Interviewer: An arginine stands beside a strip of hydrophobic side chains on the helical surface of our target, the exodeoxyribonuclease 7 small subunit. The binder is a nanobody, numbered sequentially.

Target: MEEGMTYEKAYKELEQITTEIENESITVDVLADKVRRASELVEFCREKLRSAELEINKITSQSDSQISAK

Starting nanobody: QVQLVESGGGLVQAGGSLRLSCAASGRTSDIYLIGWFRQAPGKERESVAAIIRVIGKIHYADSVKGRFTISRDNSKNTVYLQMNSLKPEDTAVYYCAALVVDSDNPSDLTWYWGQGTQVTVSS

Modelled complex:
């Protein structure tokens, strides 16, 4: 994954790939390349979401502990 | 390795219907895309309809939207193409194809192809 990639940029590129697939008659080789890139972007987006979910769970657990200590 | 076997092609009059079937066997869990492609004489092979598992989308070429439906029976590892309102320009050899990831080298994607089935639409 190239340096400086963000969730927003990855998602936009995924949308572009989907649009290109939907709006063109596509050769076999081009389709394979688009699916390969889409797979990389999906995995990147999944990792970003997993990291965000873990951070939210950490904050929520800390918050609950503070409230319960009352 | 994946093996694909098509059936259901034939001769049909314009306006008619055909249903193609593709039975997949082998390491089918690694399939990122499975679908139908066609090649008319003198033209390059083009996508018709595909289930793109890696992004959770079904794709259709504009020329077949509203007329063709791709579907799948996971219990039999079988993919279908229902072709309605057929036109002479749909005449082609139709191939089932799967794009499969190599679990040892995840950046490596490999196409596996069926033998092709002829669809001829007469006017």
């Amino acid at each position: 994954m190239e340096e400086g990639m963000t969730y927003e940029k990855a998602y936009k590129e995924l949308e572009q790939i989907t649009t290109e697939i939907e709006n063109e008659s596509i050769t076999v080789d081009v389709l394979a390349d688009k699916v390969r890139r889409a797979s990389e972007l999906v995995e990147f987006c999944r990792e970003k979401l997993r990291s965000a979910e873990l951070e939210i769970n950490k904050i929520t657990s800390q918050s609950d502990s503070q409230i319960s200590a009352k | 390795q994946v093996q694909l076997v098509e059936s259901g092609g034939g001769l049909v009059q314009a306006g008619g219907s055909l249903r193609l079937s593709c039975a997949a066997s082998g390491r089918t869990s690694d399939i990122y895309l499975i679908g139908w492609f066609r090649q008319a004489p003198g033209k390059e092979r083009e996508s018709v309809a595909a289930i793109i598992r890696v992004i959770g989308k079904i794709h259709y070429a504009d020329s077949v939207k509203g007329r063709f439906t791709i579907s799948r029976d996971n219990s039999k590892n079988t993919v279908y193409l229902q072709m309605n309102s057929l036109k002479p320009e749909d005449t082609a050899v139709y191939y089932c194809a799967a794009l499969v990831v190599d679990s040892d080298n995840p950046s490596d994607l490999t196409w596996y192809w069926g033998q092709g089935t002829q669809v001829t639409v007469s006017s």

What evidence are we working from?

Designer: Every structure and binding change here is computed, with nothing measured in the lab. Each step mutates the template, meaning the best design so far.

Interviewer: Does the nanobody mutation L109R improve predicted binding?

Designer: No, it makes it worse. L109, in CDR3, rests against target V35 and R36, and the mutant has no reliable docked position. Arginine probably suits neither the hydrophobic valine nor the positive charge of R36.

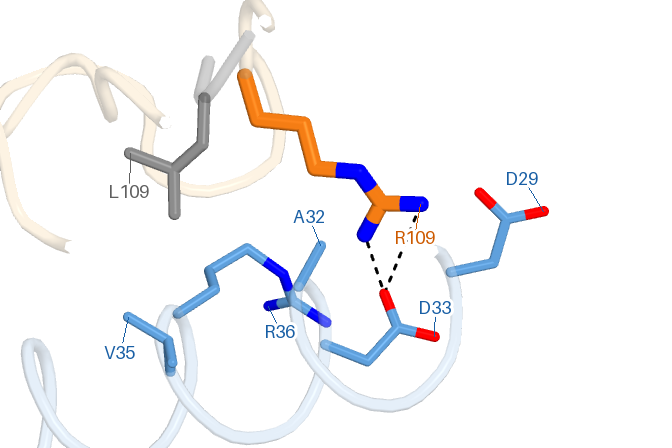
L109R near target V35 and R36, with the old side chain gray, the new one orange and target residues blue. Each close-up shows one of several predicted models, with close polar atoms joined by dashes; the description keeps to bonds found in a majority of the models.

Interviewer: Would L33I be worth keeping?

Designer: No, predicted binding declines. L33, in CDR1, lies against target L31, and with isoleucine the model cannot settle on a complex. Both are hydrophobic, so branching closer to the backbone may spoil the fit.

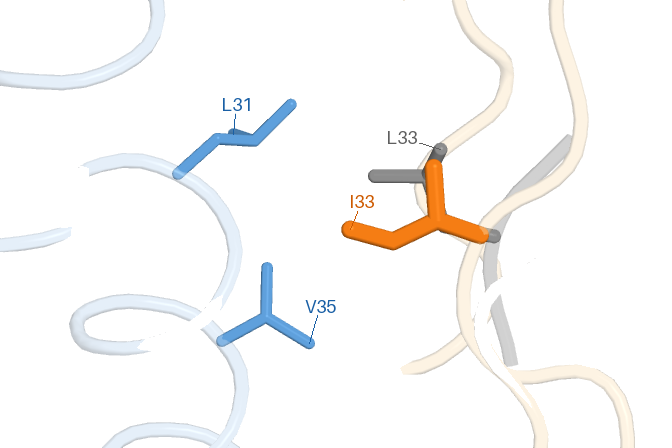
L33I beside target L31 and V35.

Interviewer: Do Y32Q and H59F together improve or worsen binding?

Designer: Neither; the prediction looks neutral. In CDR1, glutamine only grazes target V35 and S39, where tyrosine packed. In CDR2, phenylalanine still touches target I21 but loses histidine's hydrogen bond to that backbone and its contact with E22. New packing by nanobody V54, V101 and L109 may compensate.

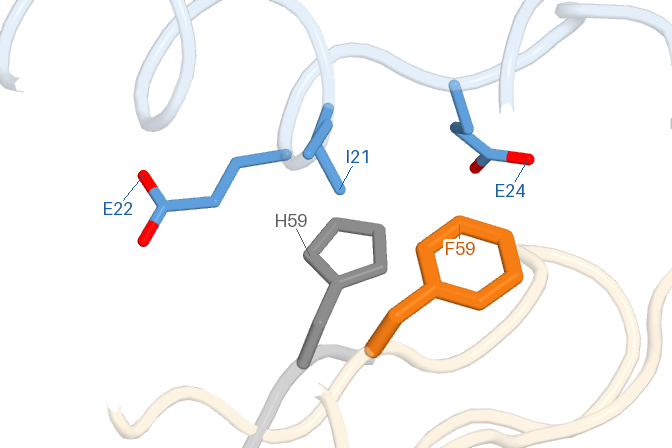
H59F near target I21 and E22.

Interviewer: Before I put V54Y with S107E on the order sheet, does the pair hurt binding?

Designer: Yes, predicted binding suffers. V54 in CDR2 touches target S39, and the backbone of S107 in CDR3 hydrogen-bonds to target R36. The mutant's placement is uncertain. Tyrosine may be too bulky, but either mutation could be responsible.

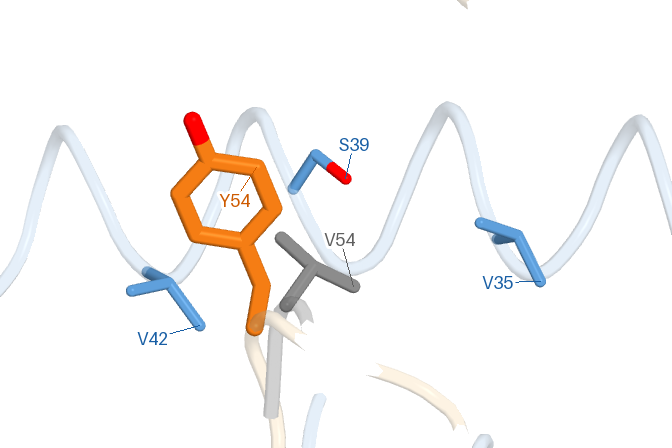
V54Y near target V35, S39 and V42.

Interviewer: With L109Y and W111F, is binding tightened or loosened?

Designer: Loosened, by the look of the prediction. These CDR3 positions cover target V35 and R36, and V28 and A32, respectively. No convincing complex emerges. Enlarging one side chain while shrinking the other may disturb a close fit, though their effects can't be separated.

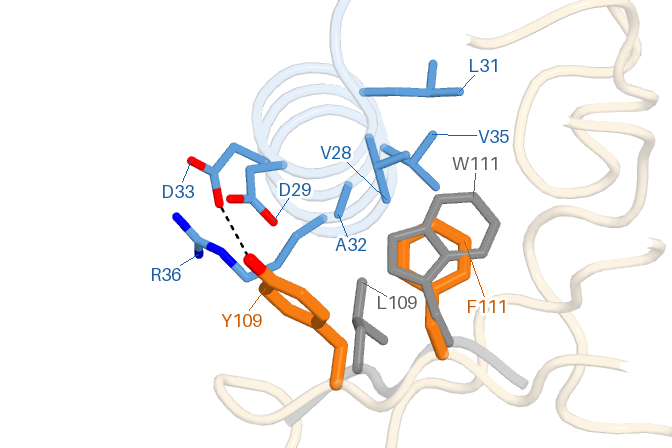
L109Y and W111F near target V28, A32, V35 and R36.

Interviewer: Sort H59Y with L99W into a bin: stronger, weaker or no change.

Designer: Weaker, as modelled. H59 holds target I21 and E22, while L99 in CDR3 sits on target A32 and V35. The mutant doesn't dock dependably. Since phenylalanine at 59 was tolerated in another pairing, I suspect crowding by tryptophan, without proof.

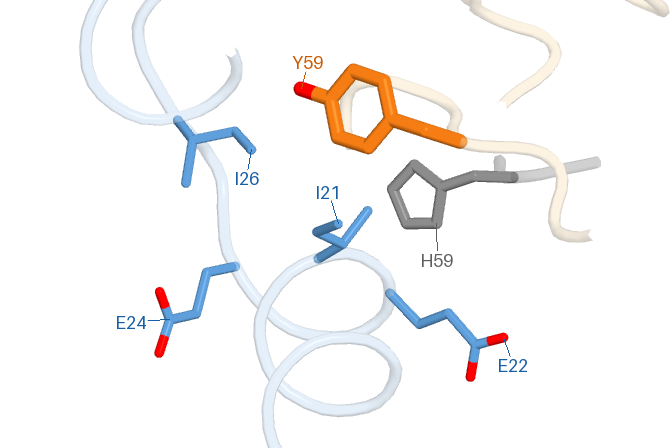
H59Y near target I21 and E22.

Interviewer: Does Y32R improve binding?

Designer: Yes, in the prediction, and it enters the template. Arginine only brushes target V35 and S39, where tyrosine packed, so its own contacts don't explain the gain. Neighbors may benefit: nanobody L33 now reaches target V35, V54 reaches A38, and D62 makes a backbone hydrogen bond with S25.

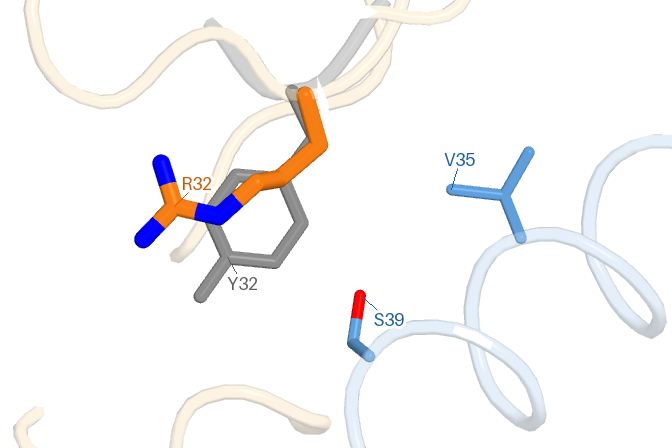
Y32R beside target V35 and S39.

Interviewer: Would D102S with T110S be worth adopting?

Designer: Yes, predicted binding improves, and both carry forward. Neither CDR3 position touches the target consistently, before or after. Nanobody L109 gains a backbone hydrogen bond with target R36, while S107 loses its own and the D62 bond disappears. The loop may settle differently, but the contacts offer no clear explanation.

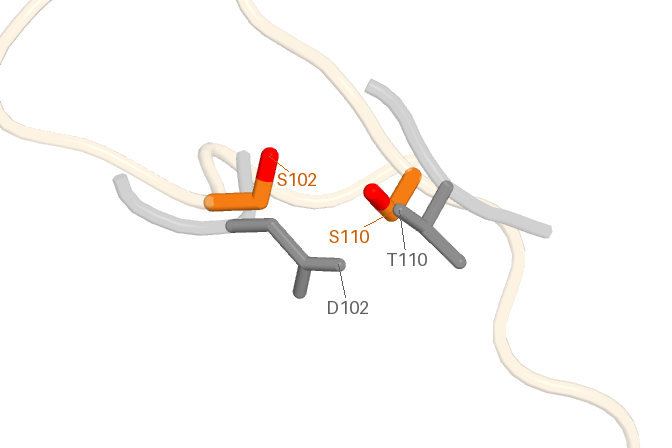
D102S and T110S, with no target residue close enough to draw.

Interviewer: Can you tell me whether V101R improves or worsens binding?

Designer: It improves predicted binding and joins the template. This CDR3 valine has no lasting target contact, whereas the long, positive arginine forms a salt bridge with target E43, the likely source of the gain. Nanobody P106 also settles onto target E40, and S107 shifts from E40 to R36.

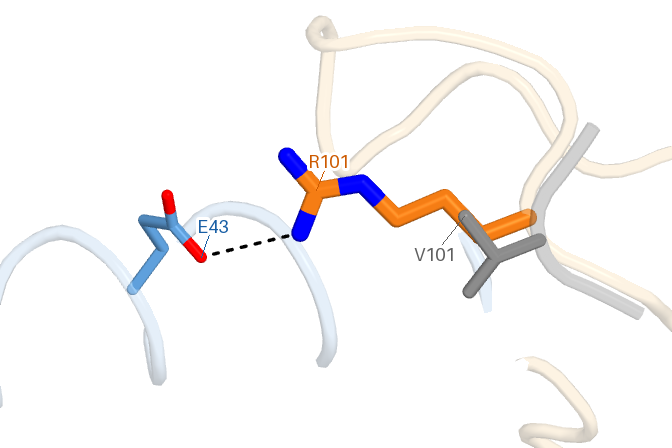
V101R and target E43.

Interviewer: Before I order L109G, does it hurt binding?

Designer: Yes, predicted binding suffers badly. Leucine packs against target V35 and R36, with a backbone hydrogen bond to R36; glycine scarcely reaches R36. The nanobody's R101 salt bridge and S107 packing go too, despite new hydrogen bonds from R32 and S47. Leucine probably both fills this space and steadies CDR3.

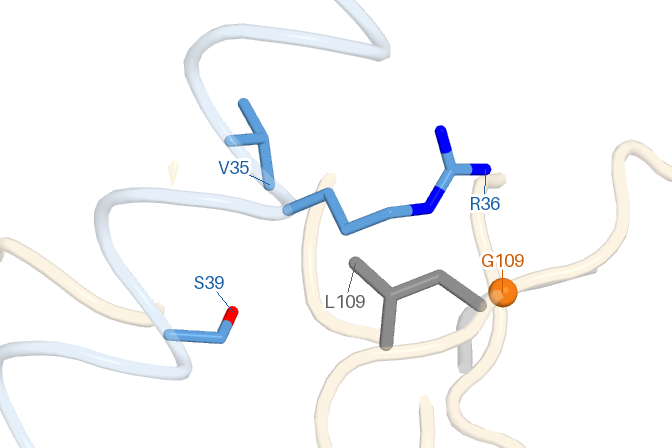
L109G near target V35, R36 and S39.

Interviewer: Does I52Q tighten or loosen binding?

Designer: It loosens it greatly, the model suggests. I52 in CDR2 meets target I21, one hydrophobic side chain against another. With glutamine, no trustworthy complex appears, plausibly because burying a polar amide there is costly.

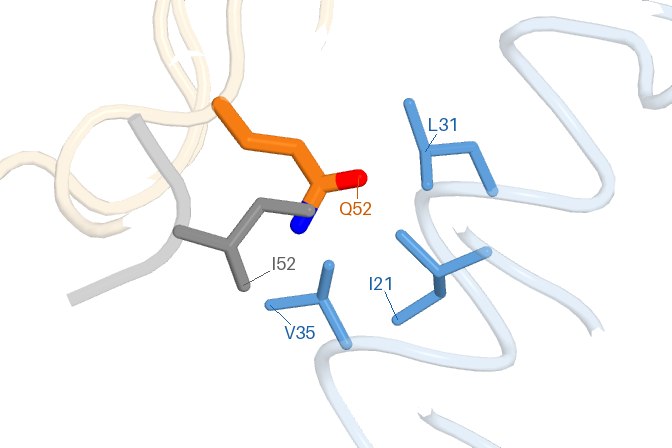
I52Q near target I21, L31 and V35.

Interviewer: Which bin for K57R: stronger, weaker or no change?

Designer: No real predicted change, so the template stays. K57 in CDR2 rests on target T18 and forms a salt bridge with E22. Arginine keeps both and adds packing against E22, so the two positive side chains look interchangeable.

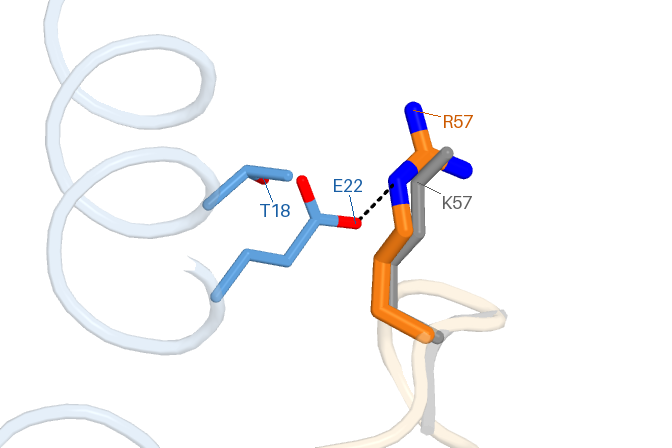
K57R beside target T18 and E22.

Interviewer: Does R32K with K57Q improve binding?

Designer: No, the prediction is roughly neutral, and neither is adopted. Lysine skims target V35 and S39 just as arginine does. Glutamine packs against target T18 and E22 without the salt bridge, and nanobody I55 leaves T18. That bridge seems dispensable, at least in this pairing.

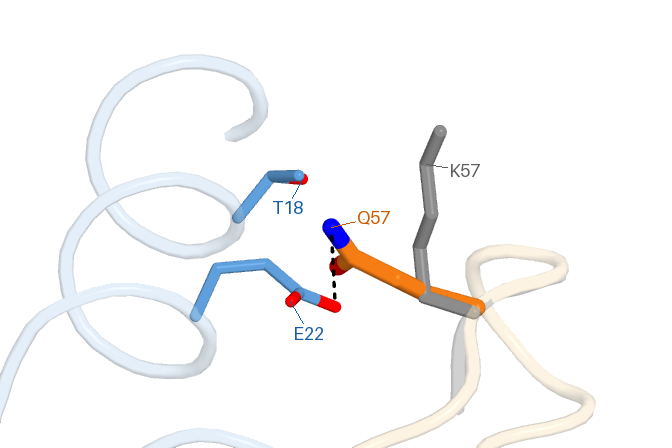
K57Q beside target T18 and E22.

Interviewer: Would P106N be worth keeping?

Designer: No, modelled binding declines. The CDR3 proline lies against target E40 and E43. Asparagine hydrogen-bonds to E43 instead, and nanobody S47 gains a bond to the target's I26 backbone, but R101 loses its salt bridge. Proline's rigidity may help aim R101.

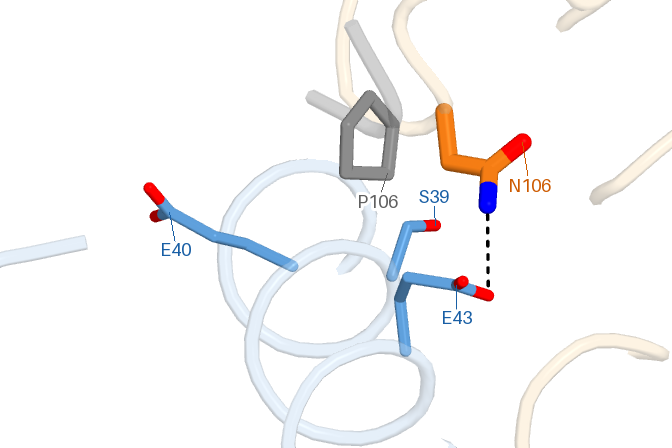
P106N near target E40 and E43.

Interviewer: Does P106G improve or worsen binding?

Designer: It sharply worsens predicted binding. Glycine gives up proline's contacts with target E40 and E43 and replaces them with nothing stable. The R101 bridge breaks again, and nanobody S107 leaves target R36. That fits proline supplying both packing and loop shape.

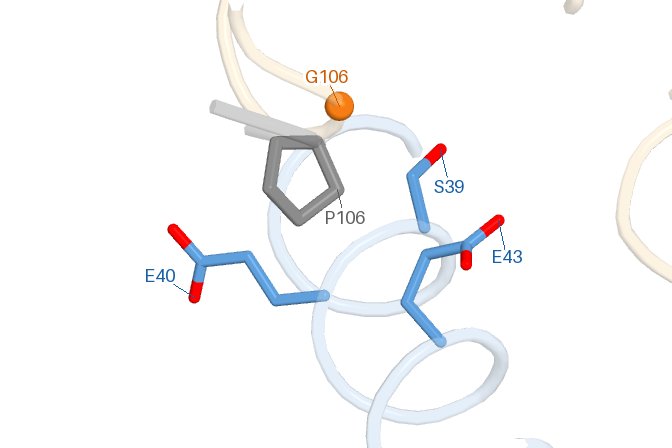
P106G near target E40 and E43.

Interviewer: Before L99E goes on the order sheet, does it hurt binding?

Designer: Yes, predicted binding suffers heavily. Leucine covers target A32 and V35, and the mutant finds no credible docking. Glutamate would probably bury a charge against nonpolar side chains.

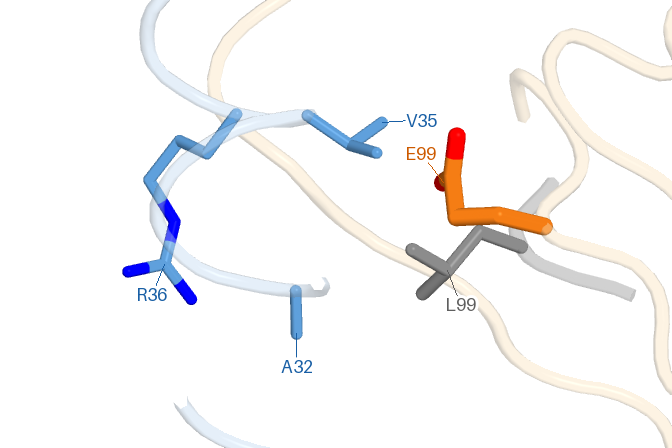
L99E near target A32, V35 and R36.

Interviewer: Which design comes out best overall?

Designer: The one carrying Y32R, V101R, D102S and T110S. It is predicted to bind far better than the start, with a confidently modelled interface.

Final nanobody: QVQLVESGGGLVQAGGSLRLSCAASGRTSDIRLIGWFRQAPGKERESVAAIIRVIGKIHYADSVKGRFTISRDNSKNTVYLQMNSLKPEDTAVYYCAALVRSSDNPSDLSWYWGQGTQVTVSS

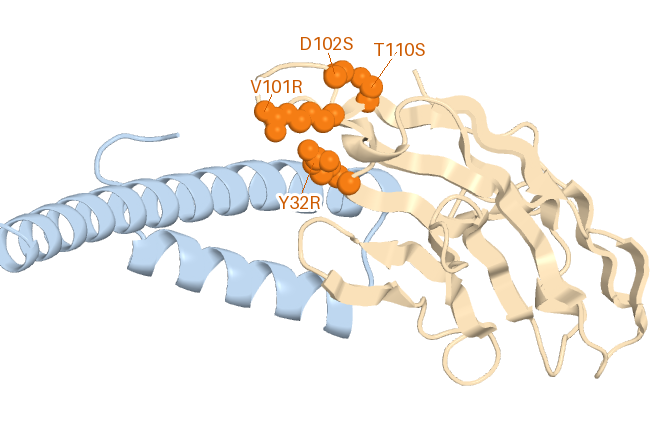
The final complex, target pale blue and nanobody pale orange, with side chains that differ from the start as orange spheres.

Interviewer: So what does this target want from a binder?

Designer: The predictions favor closely fitted hydrophobic side chains over target I21, V28, L31, A32 and V35. The nanobody supplies isoleucine at 52 and leucines at 33, 99 and 109, alongside F37 and W111. L109 also engages target R36.

At the acidic edge, they favor arginine at nanobody 101 to pair with target E43, apparently supported by proline at 106. Arginine beats tyrosine at 32 despite little direct contact, and the serines at 102 and 110 help as a pair. Position 57, facing target E22, is more forgiving.

They argue against polar or charged replacements at 52, 99 and 109, against glycine at 106 or 109, and against swapping L33 even for isoleucine. Larger aromatics over the hydrophobic strip also look risky, though those appear only in paired mutations.